Q: The target is a GCN5-related N-acetyltransferase from Qipengyuania.

Target sequence: MSRENLVDQWFALTRERMPGLAEQRDWPVRMDHCFMRILLDNALGAKWNDEIPAPAYRNVPPEVIERAIALGEAAISGDEDLAELNRNSLGWRGKG

Starting minibinder: RSLREQIEAYARLLEAKAPRLARPFRRAARRFRRALRRGDFEAAERAYARLGRVLRRHKGHDGEDFLFELRDDFEIARERAER

Predicted complex (target, then binder):
Amino acid sequence: MSRENLVDQWFALTRERMPGLAEQRDWPVRMDHCFMRILLDNALGAKWNDEIPAPAYRNVPPEVIERAIALGEAAISGDEDLAELNRNSLGWRGKG
Amino acid sequence: RSLREQIEAYARLLEAKAPRLARPFRRAARRFRRALRRGDFEAAERAYARLGRVLRRHKGHDGEDFLFELRDDFEIARERAER
């Protein structure tokens, strides 16, 4: 799968699909950039901004984008707990 | 969400949580959007830097994450203009 296709899927996931479900699912976050933070952090096990230079869409390795997408899909299906992923992310950032 | 909608949503969060920052934020964001529409990437960079200065004044929010999302939009616009 091309980087362009992965980036399209990634933006659809974090900017459309997950924000659109957030109220119904009573998720702890509602906004696009929060989903970006949660999923990239958990794909790396650390604050993503410390590992990868901006802009994310161009510099995040494809395998990391793939893992982040898989985490988001699992959160939508209920196989992952988004609140737990959020706590992980905040913990790595000293905000937990 | 579009860039305009993302900016509006964040401005509303600031109005609720840090109202003194909302007007400076909206002003810098308007300049940023205008610069991008004109293809004036130097002006866009200056407005982006101003947004960063505004958001650093409110440490209890996800300002850094918003700025990194916005950087994606900025660089995508620049890349398209170079084509």
């Amino acid at each position: 799968m091309s980087r362009e296709n992965l980036v399209d899927q990634w933006f659809a996931l974090t900017r459309e699909r997950m924000p659109g479900l957030a109220e119904q699912r009573d998720w702890p976050v509602r906004m696009d950039h929060c989903f970006m933070r949660i999923l990239l952090d958990n794909a790396l096990g650390a604050k993503w901004n410390d590992e990868i230079p901006a802009p994310a869409y161009r510099n995040v390795p494809p395998e990391v984008i793939e893992r982040a997408i898989a985490l988001g899909e699992a959160a939508i299906s209920g196989d992952e707990d988004l609140a737990e992923l959020n706590r992980n992310s905040l913990g790595w950032r000293g905000k937990g | 969400r579009s860039l305009r909608e993302q900016i509006e949503a964040y401005a509303r969060l600031l109005e609720a949580k840090a109202p003194r920052l909302a007007r400076p934020f909206r002003r810098a964001a308007r300049r940023f959007r205008r610069a991008l529409r004109r293809g004036d990437f130097e002006a866009a960079e200056r407005a982006y830097a101003r947004l960063g200065r505004v958001l650093r004044r409110h440490k209890g929010h996800d300002g850094e994450d918003f700025l990194f999302e916005l950087r994606d939009d900025f660089e995508i616009a620049r890349e398209r203009a170079e084509r």

A: All structures and outcomes here are computed, with each effect judged by comparing predicted interfaces rather than by measurement.

Q: The first trial is Arg71Ala, in the binder's fourth helix, where the arginine rests on target Pro55. What happens?

A: Computed binding drops sharply. The binder sits differently, with Ala71 only grazing target Met31, His33 and Cys34. The long side chain probably helps position the helix. The starting design remains the reference.

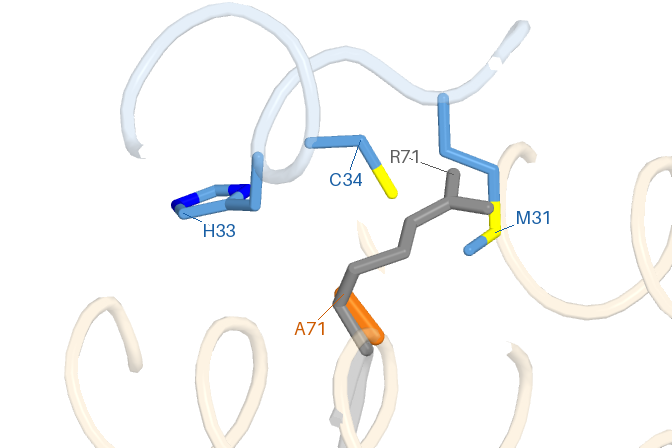
Arg71Ala near target Met31, His33 and Cys34, with the old side chain gray, the new one orange and target residues blue. Throughout, dashed lines are the polar contacts of just the one model drawn; the text goes by what most predictions agree on, which may be fewer bonds.

Q: On the same helix, Asp73 forms a salt bridge with target Arg15. What about Asp73Asn?

A: The modelled interaction gets much weaker, and no reliable pose emerges. Asparagine has a similar shape but is neutral, suggesting that the charge matters.

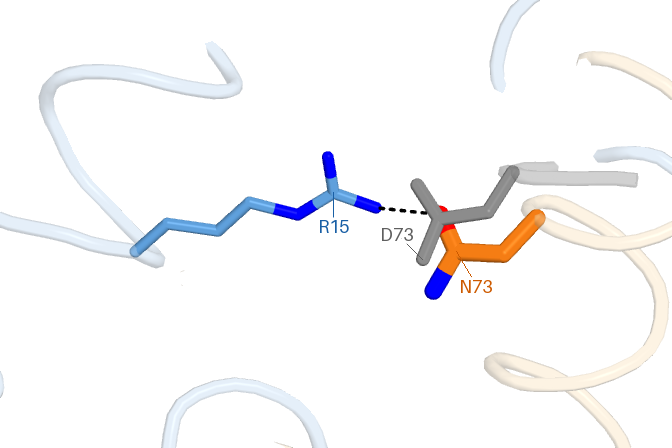
Asp73Asn beside target Arg15.

Q: Tyr10, in the binder's first helix, lies against target Met31 and His33. How does Tyr10Leu fare?

A: It is predicted to destabilize the complex severely, leaving the binder's placement uncertain. Leucine is hydrophobic, but may lack the ring's reach and flat face.

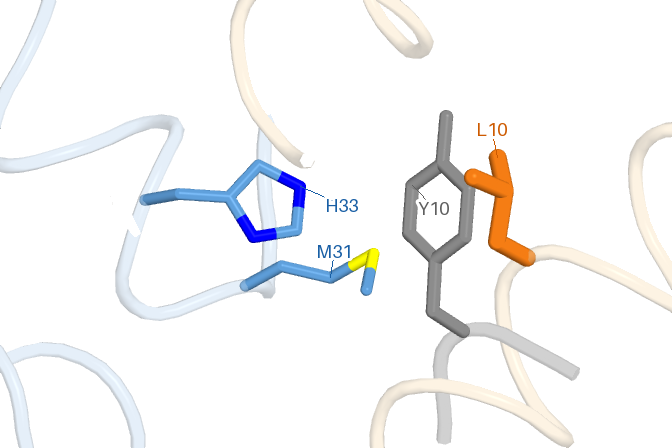
Tyr10Leu with target Met31 and His33.

Q: Next come Phe68Asn and Ile76Thr, both in the fourth helix. Phe68 touches target Trp48, Asn49 and Ala54, while Ile76 meets target Phe11 and Tyr57.

A: Predicted affinity decreases greatly, with no dependable pose. Both mutations shrink a hydrophobic side chain and make it polar, but this trial cannot separate their effects.

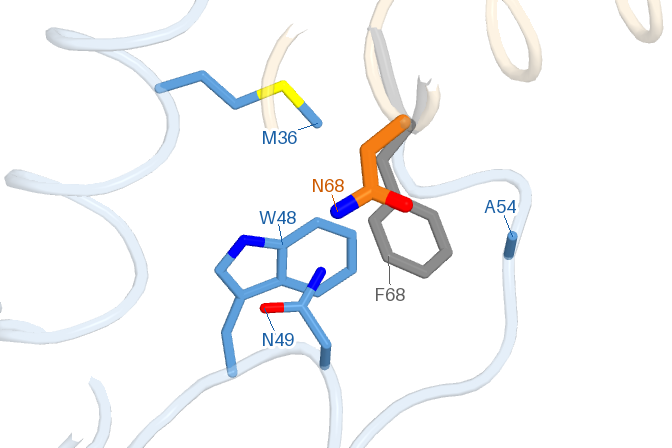
Phe68Asn with target Met36, Trp48, Asn49 and Ala54.

Q: What does Tyr10Glu do in place of the ring touching target Met31 and His33?

A: The modelled interface deteriorates badly, and the binder finds no clear position. A flexible, charged side chain is probably a poor substitute for aromatic packing.

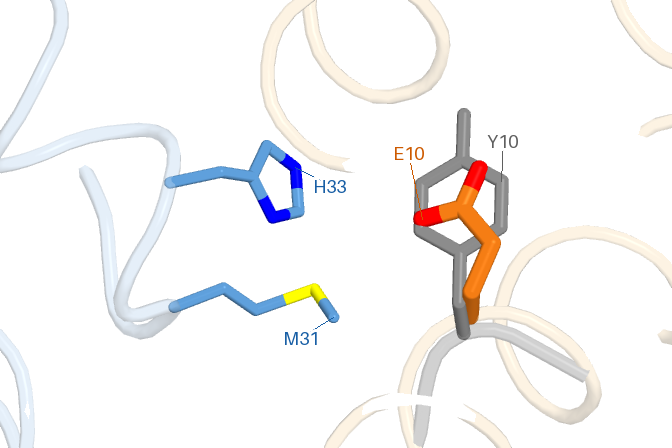
Tyr10Glu with target Met31 and His33.

Q: Binder Gln6, in the first helix, hydrogen-bonds to target Asp32, and Glu75, in the fourth, leans on target Pro55 and Tyr57. What of Gln6Asn with Glu75His?

A: Computed binding goes far down, without a trustworthy pose. The shorter asparagine might miss Asp32, or histidine might fit poorly; either could be responsible.

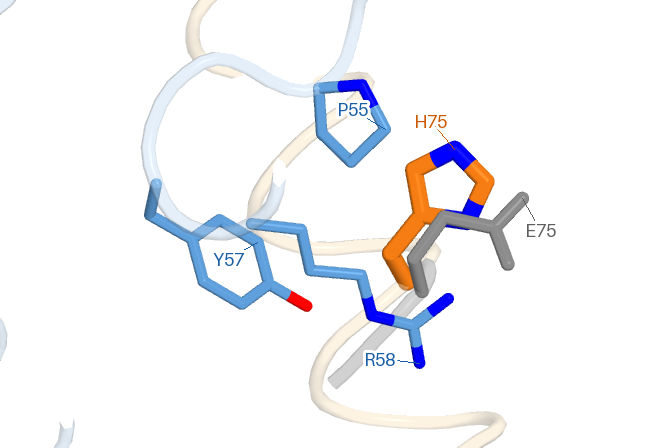
Glu75His with target Pro55, Tyr57 and Arg58.

Q: Glu64, in the fourth helix, makes a salt bridge to target Lys47. And Glu64Ile?

A: The modelled interaction becomes far weaker, and the docking is unresolved. Isoleucine cannot pair with lysine's charge, which likely explains the loss.

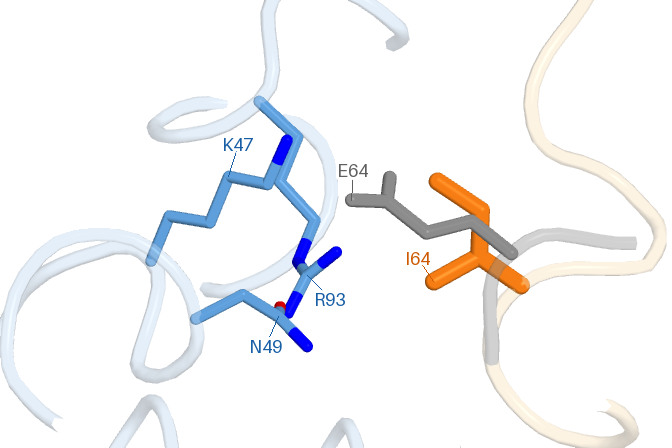
Glu64Ile with target Lys47, Asn49 and Arg93.

Q: How about Tyr10Asn, again at the contact with target Met31 and His33?

A: Predicted affinity falls steeply. The binder shifts, and Asn10 keeps no consistent hold on the target. Binder Glu69 also loses its packing against target Asp32, as does Glu75 against target Tyr57. With leucine, glutamate and asparagine all faring poorly, the tyrosine appears to steady the wider interface.

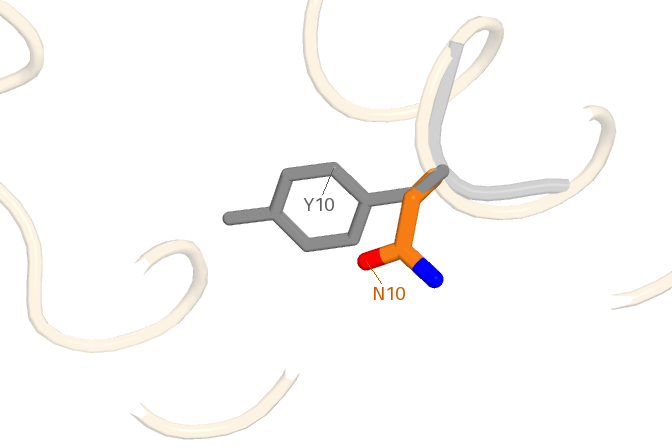
Tyr10Asn, with no target residue near enough to be drawn.

Q: Asp72, in the fourth helix, nestles against target Ala56 and Tyr57 and hydrogen-bonds to their backbone. What follows from Asp72Glu?

A: The modelled interface deteriorates markedly, with no settled pose. The charge is unchanged, so the extra methylene probably spoils the geometry. Backbone partners have little freedom to adjust.

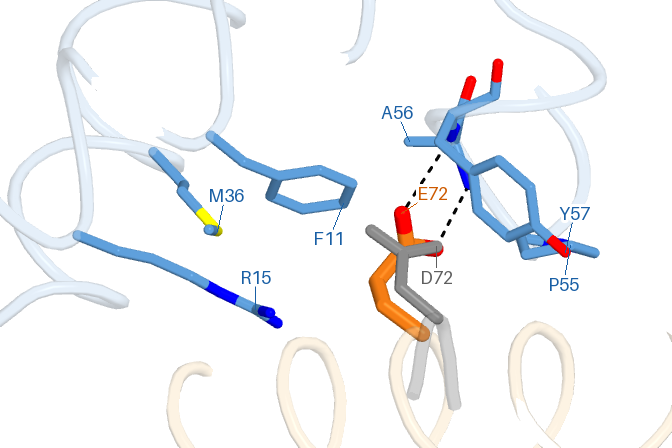
Asp72Glu with target residues including Pro55, Ala56 and Tyr57.

Q: What about Glu75Leu on its own, where the glutamate contacts target Pro55 and Tyr57?

A: It is predicted to destabilize the complex greatly, and no convincing arrangement appears. Leucine could in principle pack there, so the old contacts don't explain this. The acid may matter because target Arg58 is nearby.

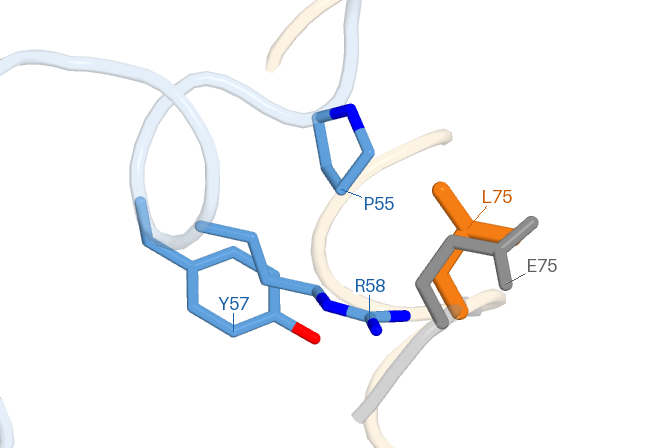
Glu75Leu with target Pro55, Tyr57 and Arg58.

Q: Now Phe66Leu with Asp73Glu, in the fourth helix. Phe66 sits against target His33, and Asp73 pairs with target Arg15.

A: Computed binding plunges, and the pose is undetermined. Removing the ring or lengthening the acid could each disturb the fit; neither is isolated here.

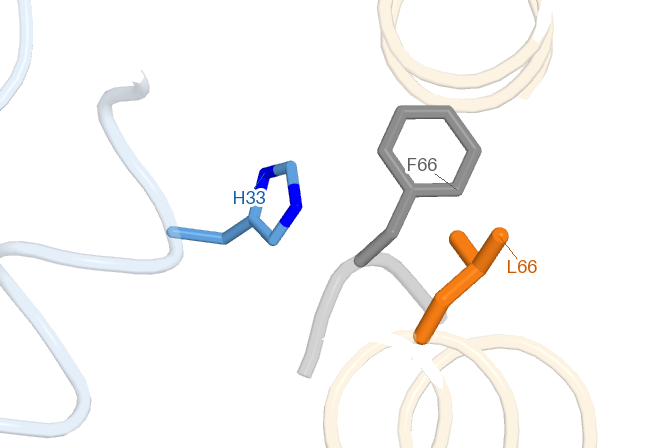
Phe66Leu beside target His33.

Q: Glu75 touches target Pro55 and Tyr57, and Glu79, a turn further along, hydrogen-bonds to that tyrosine. How do Glu75Phe and Glu79Phe do together?

A: The modelled interaction weakens drastically, leaving no credible pose. Phenylalanine supplies neither the charge nor that hydrogen bond, though the loss cannot be assigned to one position.

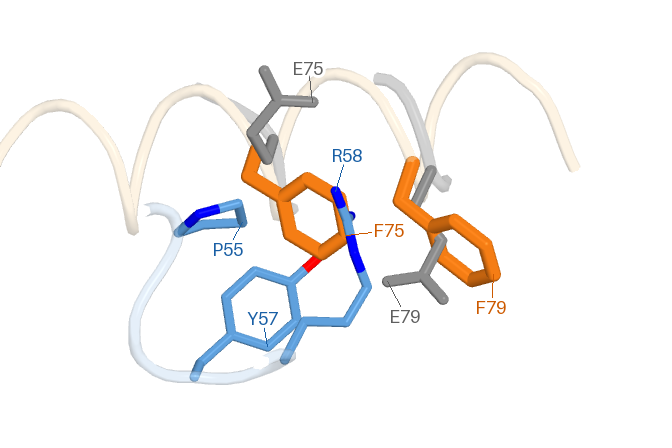
Glu75Phe and Glu79Phe with target Pro55, Tyr57 and Arg58.

Q: And Phe68Asn alone, replacing the ring that touches target Trp48, Asn49 and Ala54?

A: Predicted affinity increases, and this becomes the reference. Asn68 retains only the Trp48 contact, so the contacts don't explain the gain; a smaller, polar residue may simply sit more comfortably. The result also implicates Ile76Thr in the earlier paired loss.

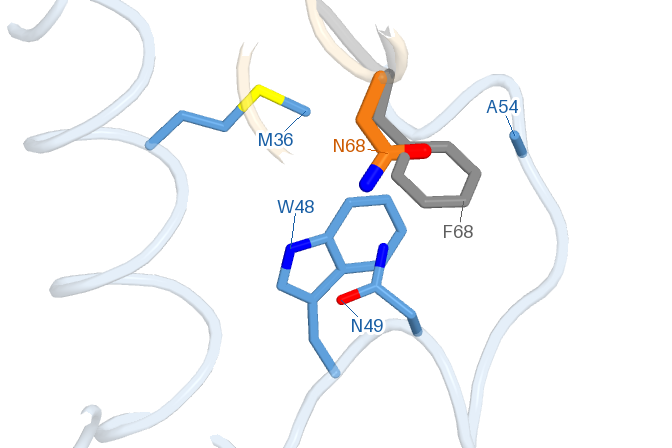
Phe68Asn with target Met36, Trp48, Asn49 and Ala54.

Q: Next are Arg1Met and His61Gln. Arg1, in the binder's N-terminal loop, has a backbone-to-backbone hydrogen bond with target Arg15, plus packing and a salt bridge with target Asp32. His61, in the fourth helix, touches target Leu90 and Lys95.

A: The modelled interface improves, and both mutations join Asn68 in the reference. Met1 keeps the Arg15 bond and Asp32 packing, trading the salt bridge for a backbone hydrogen bond to Asp32. Gln61 keeps the histidine's contacts, reaches target Arg37 and hydrogen-bonds to Lys95. Elsewhere, binder Asp65 loses its salt bridge with target Arg93, and Glu69 stops pressing on the like-charged Asp32. The new hydrogen bonds may help, but neither mutation can be credited alone.

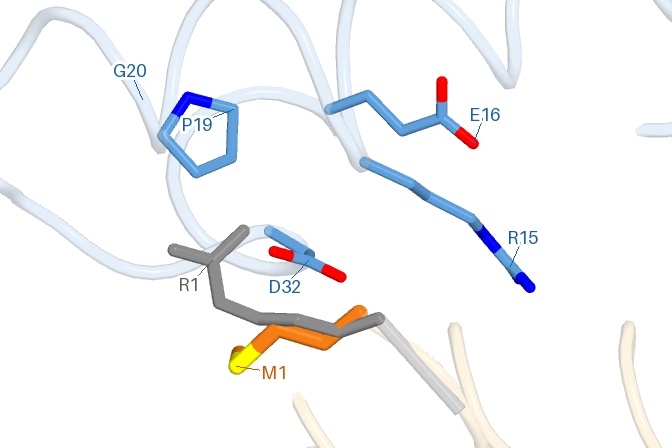
Arg1Met with target residues including Arg15 and Asp32.

Q: Binder Asn68 now touches target Trp48, while Ile76 lies on target Phe11 and Tyr57. What do Asn68Trp and Ile76Arg bring?

A: Computed binding goes down a long way, with no reliable placement. Tryptophan may crowd its site, or arginine may be ill suited to the aromatic patch. The reference stands.

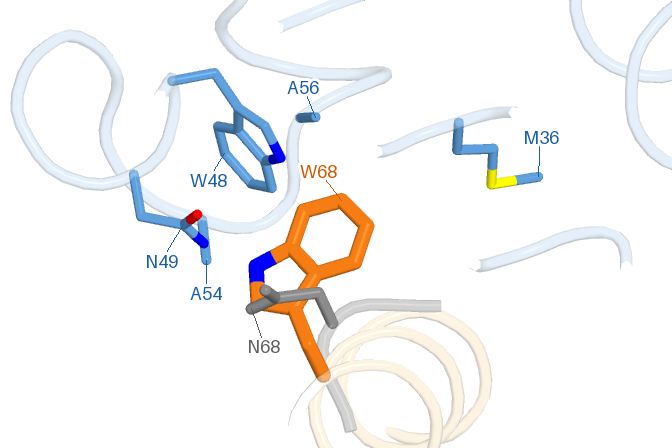
Asn68Trp with target residues including Trp48, Asn49 and Ala54.

Q: In the reference, Glu64 forms salt bridges with target Lys47 and Arg93, and Arg71 rests on target Pro55. What about Glu64Leu with Arg71Leu?

A: The pair is predicted to destabilize the complex heavily, and the pose is unclear. Leucine cannot make those salt bridges and is shorter than arginine. Both positions were sensitive to single mutations, so either could contribute.

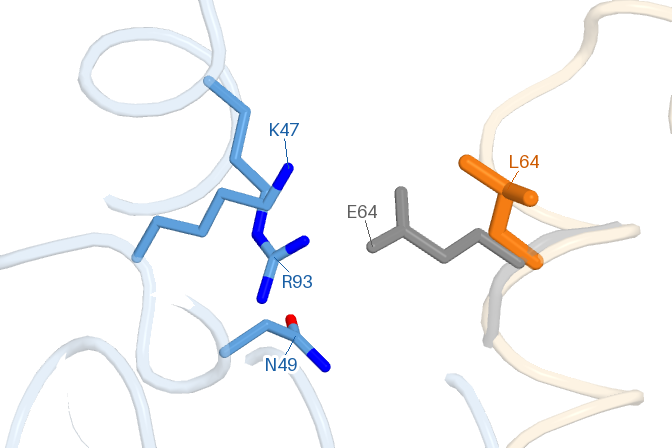
Glu64Leu with target Lys47, Asn49 and Arg93.

Q: Then Met1Arg with Glu75Leu? Met1 has backbone hydrogen bonds to target Arg15 and Asp32 and packs against the latter. Glu75 contacts target Pro55 and Tyr57, and now forms a salt bridge with target Arg58.

A: Predicted affinity decreases sharply, with no well-defined pose. Glu75Leu was damaging alone and removes the Arg58 pairing, so it may suffice; the effect of restoring arginine remains unknown.

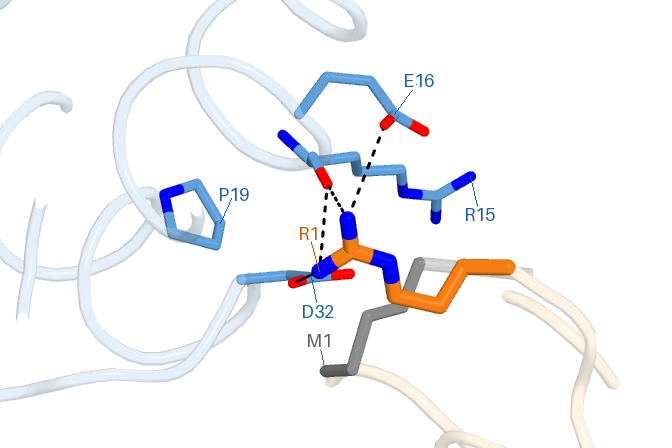
Met1Arg with target residues including Arg15 and Asp32.

Q: What about Met1Leu with Asp65Tyr? Met1 holds target Arg15 and Asp32 as before. Asp65, in the fourth helix, touches target His33 and Arg37 and makes a salt bridge with that arginine.

A: The modelled interaction gets much weaker, and the binder's position is uncertain. Swapping a small acid for a bulky neutral ring is a plausible cause, although Met1Leu may contribute.

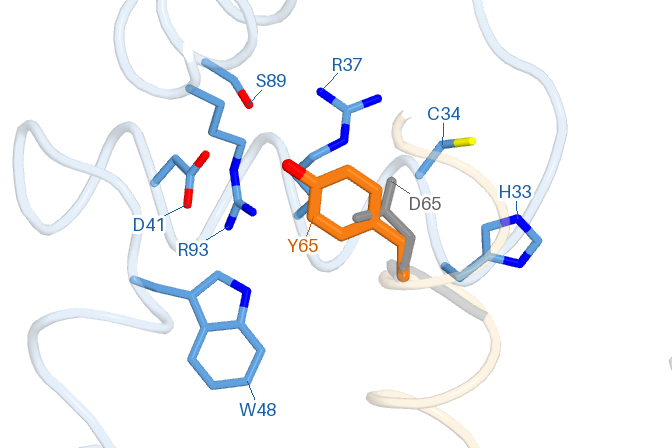
Asp65Tyr with target residues including His33, Arg37 and Arg93.

Q: Which design is best overall?

A: The reference carrying Arg1Met, His61Gln and Phe68Asn. Its computed binding is far stronger than the starting design's, and its interface is predicted with confidence.

Final sequence: MSLREQIEAYARLLEAKAPRLARPFRRAARRFRRALRRGDFEAAERAYARLGRVLRRHKGQDGEDFLNELRDDFEIARERAER

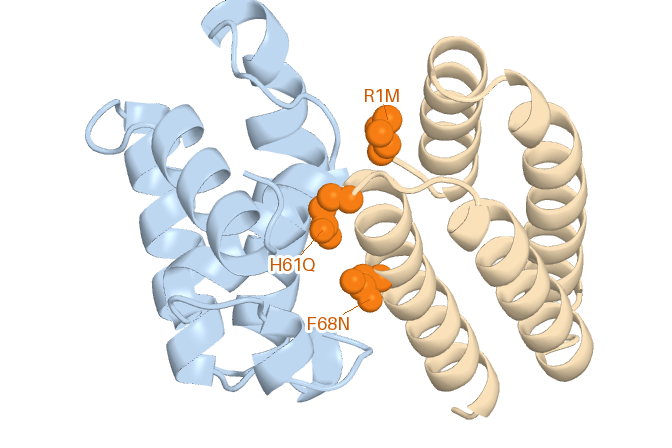
The whole final complex, with the target pale blue, the binder pale orange and side chains that differ from the start as orange spheres.

Q: What does this target want from a binder?

A: The predictions favor a fourth helix whose acids meet the target's basic residues: Glu64 with Lys47 and Arg93, Asp65 with Arg37, Glu69 and Asp73 with Arg15, and Glu75 with Arg58. They also favor the short Asp72 against the backbone of target Ala56 and Tyr57.

For packing, they favor an aromatic Tyr10 on target Met31 and His33, a long Arg71 on target Pro55, and a hydrophobic Ile76 on target Phe11 and Tyr57. Small, polar Asn68 is preferred to phenylalanine beside target Trp48. Met1 and Gln61 are supported only as a pair, while Phe66 and Glu79 were changed only alongside other residues.

The changes to avoid, by these predictions, are neutralizing the interface acids, lengthening Asp72, and trimming Tyr10 or Arg71.